# Side-chain swaps in a minibinder against MoaD

The target is molybdenum cofactor biosynthesis protein MoaD from Betaproteobacteria.

Target sequence: MLQIHYMAKLREELDVSNERIDWAGGTVDELLNVLRGRGEPWQSTLSPANVYKVAVNQEIVHDFQAQVAPDAEVAILPPVTGG

Starting binder: SEQAEIEEANKLEVKLYAQFILKEAKEEGIPLEEAKQMVKNWLRAFVKKNGISDKQRKKLVKVAKARIAEHEKKLAAEALAANQ

Every structure here, and every judgement that a swap strengthens, weakens or preserves binding, is computed rather than measured.

## 1. Candidate p.Glu8Tyr

Q: Does p.Glu8Tyr, in the binder's first helix, push predicted affinity up or down?

A: Up, by a lot. Glu8 has no steady partner, whereas Tyr8 hydrogen-bonds to target Gln58 and Glu73 and rests against the latter. A neutral ring probably suits that acidic neighbour better than another acid does. The pose also shifts, adding a salt bridge from binder Glu13 to target Arg11 and contacts from binder Phe20 and Ile21 to target Pro79 and Val80, respectively. This candidate becomes the reference, the design on which swaps are made and judged.

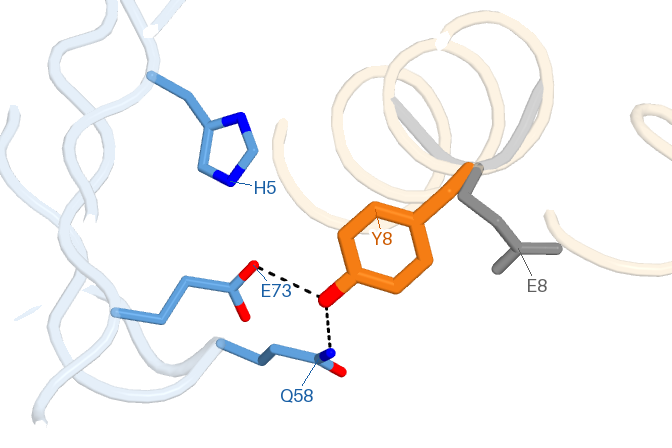
The p.Glu8Tyr swap, with the old binder overlaid on the new pose: old side chain gray, new one orange, and target His5, Gln58 and Glu73 blue. In every panel, a dashed line is a polar contact in that particular model; the text counts only contacts that most of the models share.

## 2. Candidate p.Leu12Asp

Q: Does p.Leu12Asp, one helical turn along, favour or disfavour binding?

A: It strongly disfavours predicted binding. Leu12 lies against target His5, Met7 and Gln58; with aspartate, the binder cannot be placed reliably. Burying a charge where a hydrophobic group sat is probably costly. Leu12 stays.

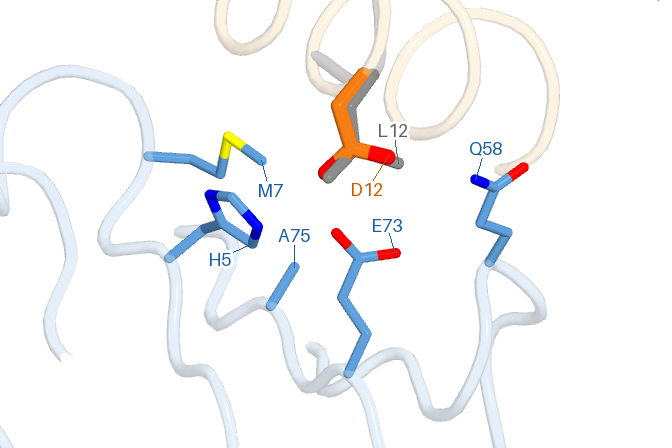
The p.Leu12Asp candidate overlaid on the reference pose, near target His5, Met7 and Gln58.

## 3. Candidate p.Glu13Val

Q: Is p.Glu13Val, in helix 1, a gain or a loss for binding?

A: A large predicted loss. Glu13 touches target Met7, hydrogen-bonds to the Ala8 backbone and forms a salt bridge with Arg11. Valine can supply neither polar link, which may explain why no dependable pose emerges.

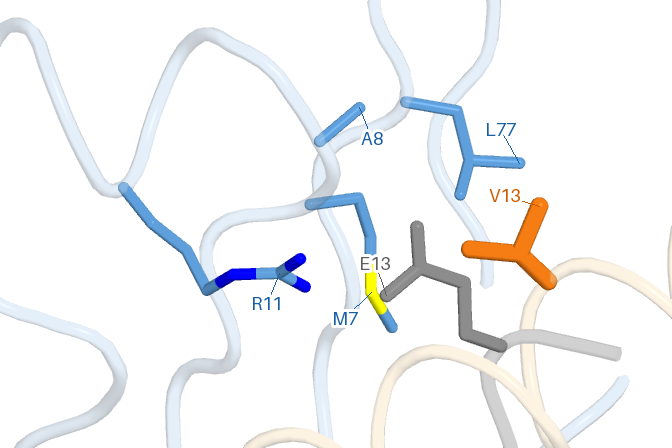
The p.Glu13Val swap beside target Met7, Ala8 and Arg11.

## 4. Candidate p.Leu16Glu

Q: What happens to affinity when p.Leu16Glu enters helix 1?

A: Predicted affinity falls sharply. Leu16 nestles among target Ala55, Gln58 and Leu77, while the glutamate candidate's placement is uncertain. This largely nonpolar patch seems to offer a carboxylate little in return for shedding water.

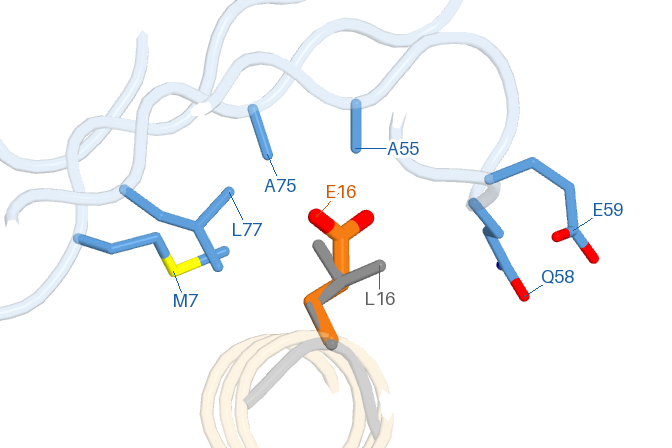
The p.Leu16Glu candidate overlaid on the reference pose, near target Ala55, Gln58 and Leu77.

## 5. Candidate p.Asn50Glu

Q: Give a verdict on p.Asn50Glu, in helix 2: tighter, looser or the same?

A: About the same, as modelled. Asn50 only grazes target Arg11, and Glu50 forms a salt bridge with it. The bridge may add little because binder Glu13 already pairs with that arginine. The swap is not kept.

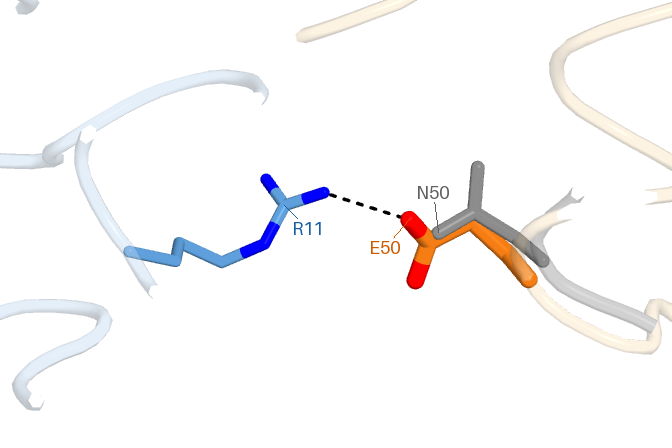
The p.Asn50Glu swap beside target Arg11.

## 6. Candidate p.Glu13Trp

Q: In your opinion, does p.Glu13Trp move affinity up or down?

A: Far down, by prediction. No trustworthy pose is found. The bulky, neutral ring presumably cannot replace glutamate's links to target Arg11 and the Ala8 backbone.

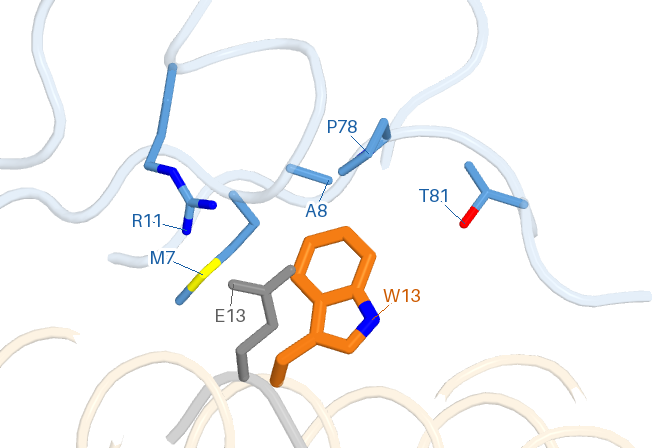
The p.Glu13Trp swap with target Met7, Ala8, Arg11 and Pro78.

## 7. Candidate p.Lys15Ala

Q: Does p.Lys15Ala, in helix 1, help or hinder binding?

A: Neither, with predicted binding about level. Alanine gives up Lys15's hydrogen bond to target Gln58. New bonds may compensate: binder Gln19 reaches the target backbone at Gln58 and Ile60, and binder Arg67 reaches it at Gln58. The reference keeps Lys15.

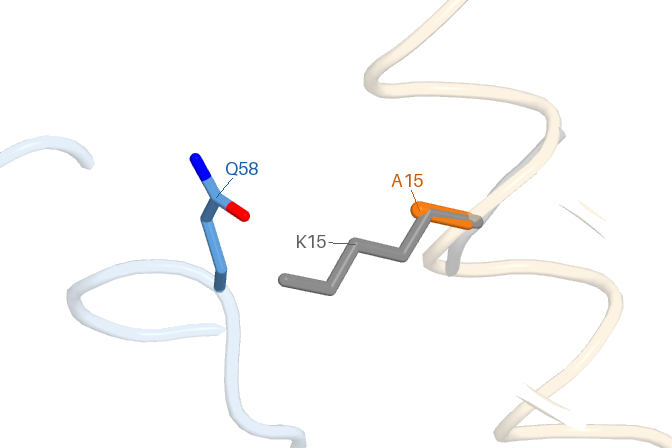
The p.Lys15Ala swap beside target Gln58.

## 8. Candidate p.Tyr17Met

Q: Would you call p.Tyr17Met, in helix 1, a gain or a loss?

A: A large loss in computed binding. Tyr17 contacts target Ala8, Leu77 and Val80 and hydrogen-bonds to the Pro78 backbone. Methionine retains only Leu77 and Val80, suggesting that a flexible hydrophobic chain is a poor substitute for the ring and its hydroxyl.

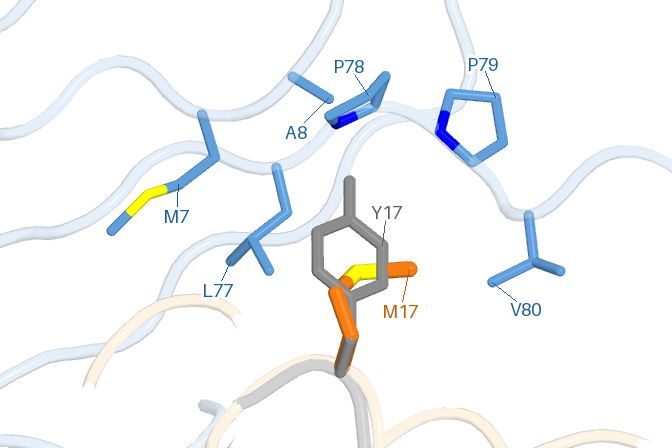
The p.Tyr17Met swap among target Ala8, Leu77, Pro78 and Val80.

## 9. Candidate p.Leu16Asp

Q: How does affinity respond to p.Leu16Asp?

A: Modelled affinity drops steeply. Leucine's fit against target Ala55, Gln58 and Leu77 gives way to an uncertain pose. Both acids fare badly here, so charge and lost hydrophobic contact are likelier causes than length.

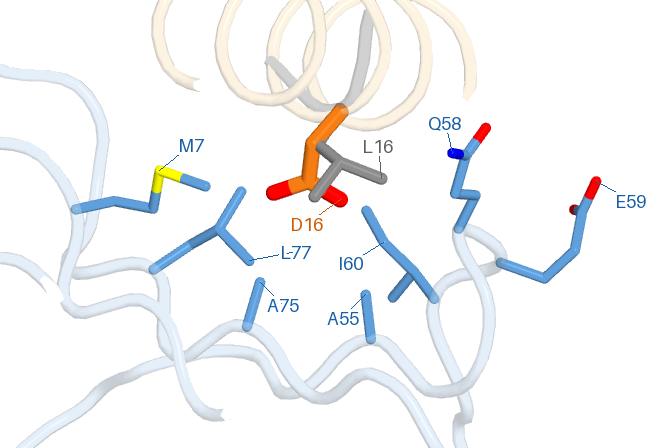
The p.Leu16Asp candidate superimposed on the reference pose, with target Ala55, Gln58 and Leu77.

## 10. Candidate p.Glu13Met

Q: Is binding tighter, looser or the same with p.Glu13Met?

A: Much looser, by prediction, and the binder has no reliable placement. Methionine roughly matches glutamate's reach but lacks its carboxylate. Together with valine and tryptophan, it points to the polar links with target Ala8 and Arg11 as what matters.

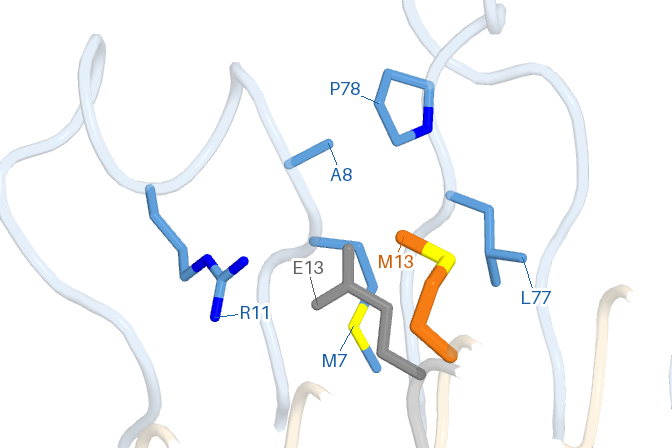
The p.Glu13Met swap near target Met7, Ala8 and Arg11.

## 11. Candidate p.Tyr17Phe

Q: Which way does p.Tyr17Phe push affinity?

A: Down, in the prediction. Phenylalanine keeps the contacts with target Ala8, Leu77 and Val80 and also lies against Met7 and Pro78. Without a hydroxyl, however, it loses the hydrogen bond to the Pro78 backbone, which extra packing apparently cannot repay. Tyr17 stays.

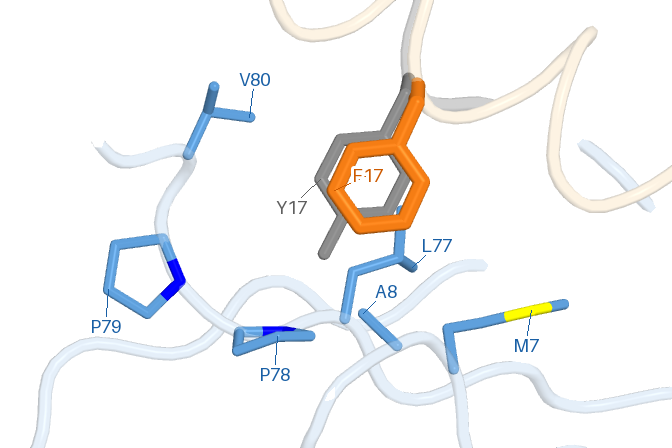
The p.Tyr17Phe swap among target Met7, Ala8, Leu77, Pro78 and Val80.

## 12. Candidate p.Glu24Gln

Q: Does p.Glu24Gln, further along helix 1, favour or disfavour binding?

A: It is predicted to do neither. Glu24 merely brushes target Lys53, and glutamine makes no lasting contact, so this charge seems to contribute little. The reference is unchanged.

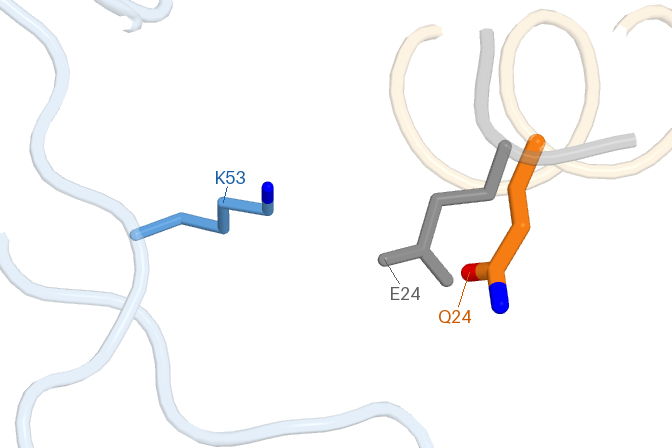
The p.Glu24Gln swap beside target Lys53.

## 13. Candidate p.Tyr8Gln

Q: In your view, is p.Tyr8Gln a gain or a loss?

A: A heavy predicted loss. Tyr8 bonds to target Gln58 and Glu73, whereas glutamine leaves the pose unresolved. Glutamine can form hydrogen bonds too, so tyrosine's reach and rigid ring probably count.

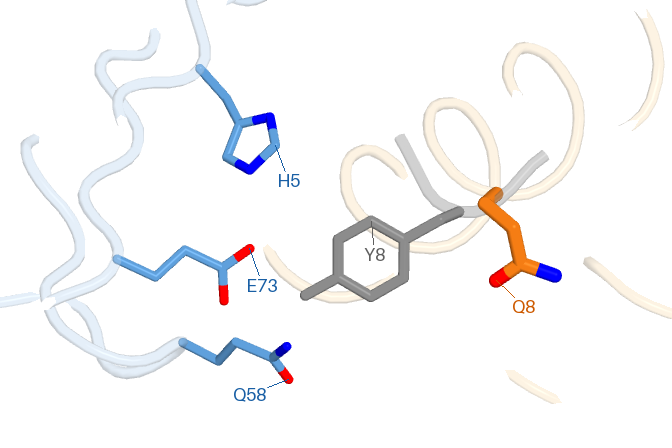
The p.Tyr8Gln swap with target His5, Gln58 and Glu73.

## 14. Candidate p.Leu16Trp

Q: What does p.Leu16Trp do to affinity?

A: Computed affinity falls a long way, and no convincing pose remains. Tryptophan is hydrophobic but probably too large for leucine's space between target Ala55, Gln58 and Leu77. Leu16 stays.

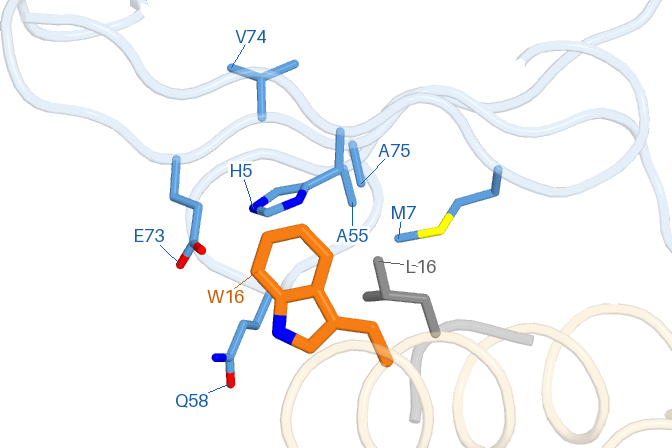
The p.Leu16Trp swap near target Met7, Ala55, Gln58 and Ala75.

## 15. Candidate p.Tyr8Thr

Q: What is your verdict on p.Tyr8Thr: tighter, looser or the same?

A: Far looser, as modelled, with the binder's position in doubt. Threonine keeps a hydroxyl but likely holds it too close to the helix to reach target Gln58 and Glu73.

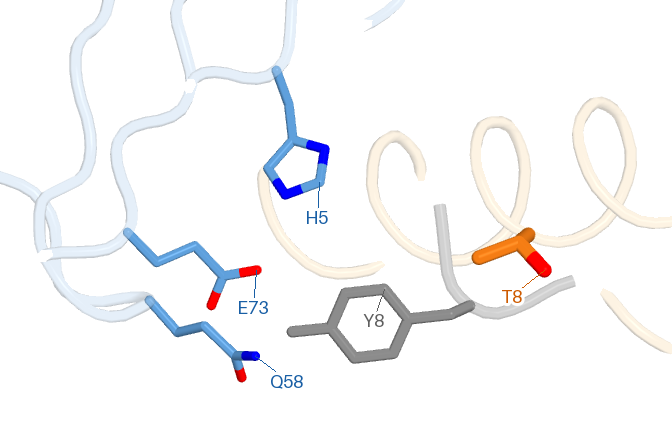
The p.Tyr8Thr swap near target His5, Gln58 and Glu73.

## 16. Candidate p.Phe20Trp

Q: Does p.Phe20Trp, in helix 1, send affinity up or down?

A: Up, by prediction. Phe20 meets target Lys53, Pro79 and Val80. Trp20 keeps Lys53 and Pro79, gives up Val80, and adds Ile60, Leu77 and Pro78. The broader ring seems to cover this mostly nonpolar surface more fully. This candidate, carrying Tyr8 and Trp20, becomes the reference.

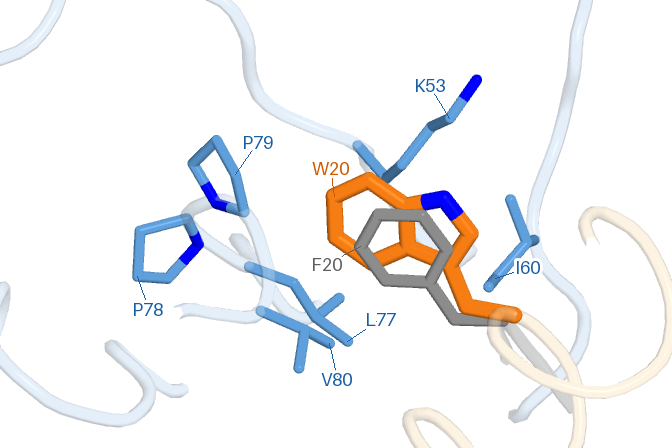
The p.Phe20Trp swap among target Lys53, Ile60, Leu77, Pro78, Pro79 and Val80.

## 17. Candidate p.Tyr8Ile

Q: Is p.Tyr8Ile favourable or unfavourable for binding?

A: Strongly unfavourable, as computed. In the current reference, Tyr8 leans on target His5 and Glu73 and hydrogen-bonds to Gln58 and Glu73. Isoleucine holds no steady contact, so hydrophobicity alone appears insufficient. Tyr8 stays.

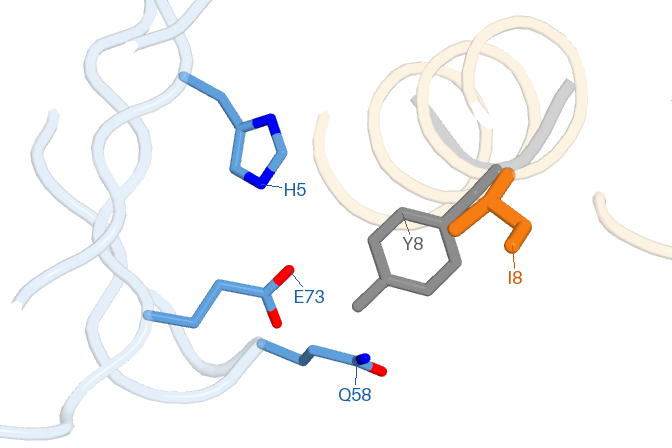
The p.Tyr8Ile swap beside target His5, Gln58 and Glu73.

## 18. Candidate p.Trp42Tyr

Q: What happens to affinity with p.Trp42Tyr in helix 2?

A: Predicted affinity rises. Trp42 only skims target Val80, while Tyr42 settles against it. The smaller ring may fit more easily beside this target loop. Tyr42 joins Tyr8 and Trp20 in the new reference.

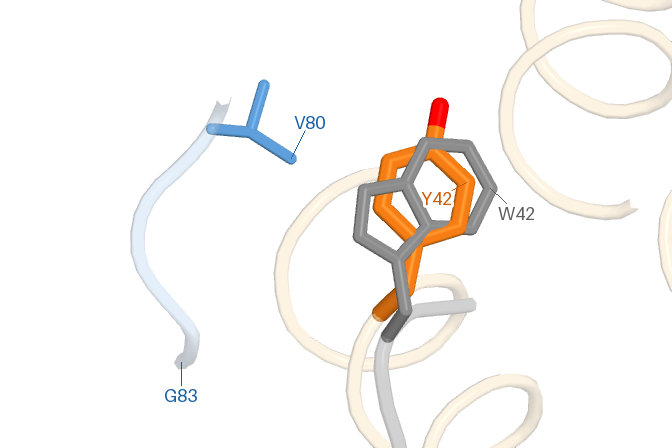
The p.Trp42Tyr swap with target Val80 and Gly83.

## 19. Candidate p.Leu12Arg

Q: Does p.Leu12Arg leave binding tighter, looser or the same?

A: Much looser, by prediction. Arginine keeps leucine's contacts with target His5 and Met7, though not Gln58, and adds a hydrogen bond to His5 and a salt bridge with Glu73. Meanwhile, binder Tyr8 loses its hold on both His5 and Glu73. Arginine seems to take over a neighbour's partners at a net cost, and Leu12 stays.

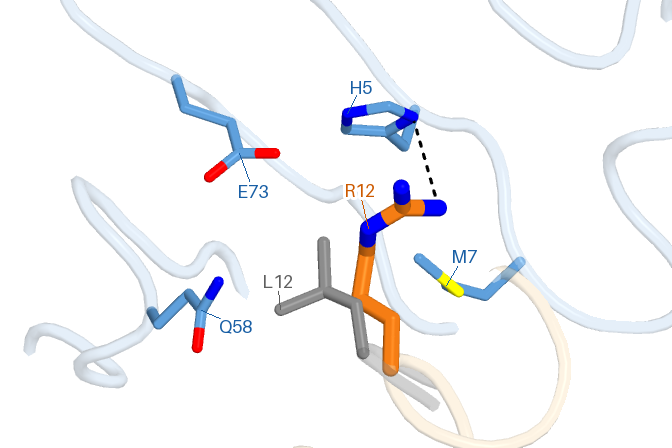
The p.Leu12Arg swap among target His5, Met7, Gln58 and Glu73.

## What this target wants from a binder

The best design overall is candidate 18, which combines p.Glu8Tyr, p.Phe20Trp and p.Trp42Tyr. It ranks far above the start, with a confidently predicted interface.

Final binder: SEQAEIEYANKLEVKLYAQWILKEAKEEGIPLEEAKQMVKNYLRAFVKKNGISDKQRKKLVKVAKARIAEHEKKLAAEALAANQ

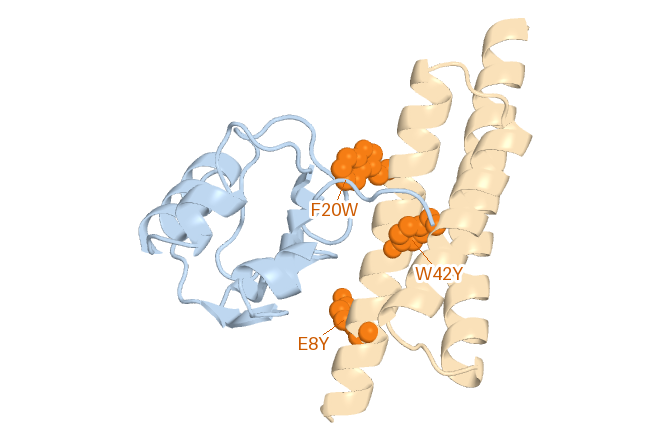
The whole final complex, with the target pale blue, the binder pale orange and side chains that differ from the start as orange spheres.

The predictions favour an interface carried mainly by binder helix 1. Its hydrophobic centre is Leu12, against target His5 and Met7, and Leu16, against target Ala55 and Leu77. Around these, they favour specific polar side chains: Tyr8 for target Gln58 and Glu73, Glu13 for target Arg11 and the Ala8 backbone, and Tyr17 for the target's Pro78 backbone. A broad tryptophan ring at binder position 20 and a tyrosine at 42 cover the target's Pro78 to Val80 loop.

They disfavour charge at binder position 12, acids or a bulky ring at 16, hydrophobic replacements at 13, shorter side chains at 8 and loss of the hydroxyl at 17. The swaps tried at 15, 24 and 50 make little predicted difference. An added salt bridge is not expected to help automatically, especially when a neighbour already engages the same target residue.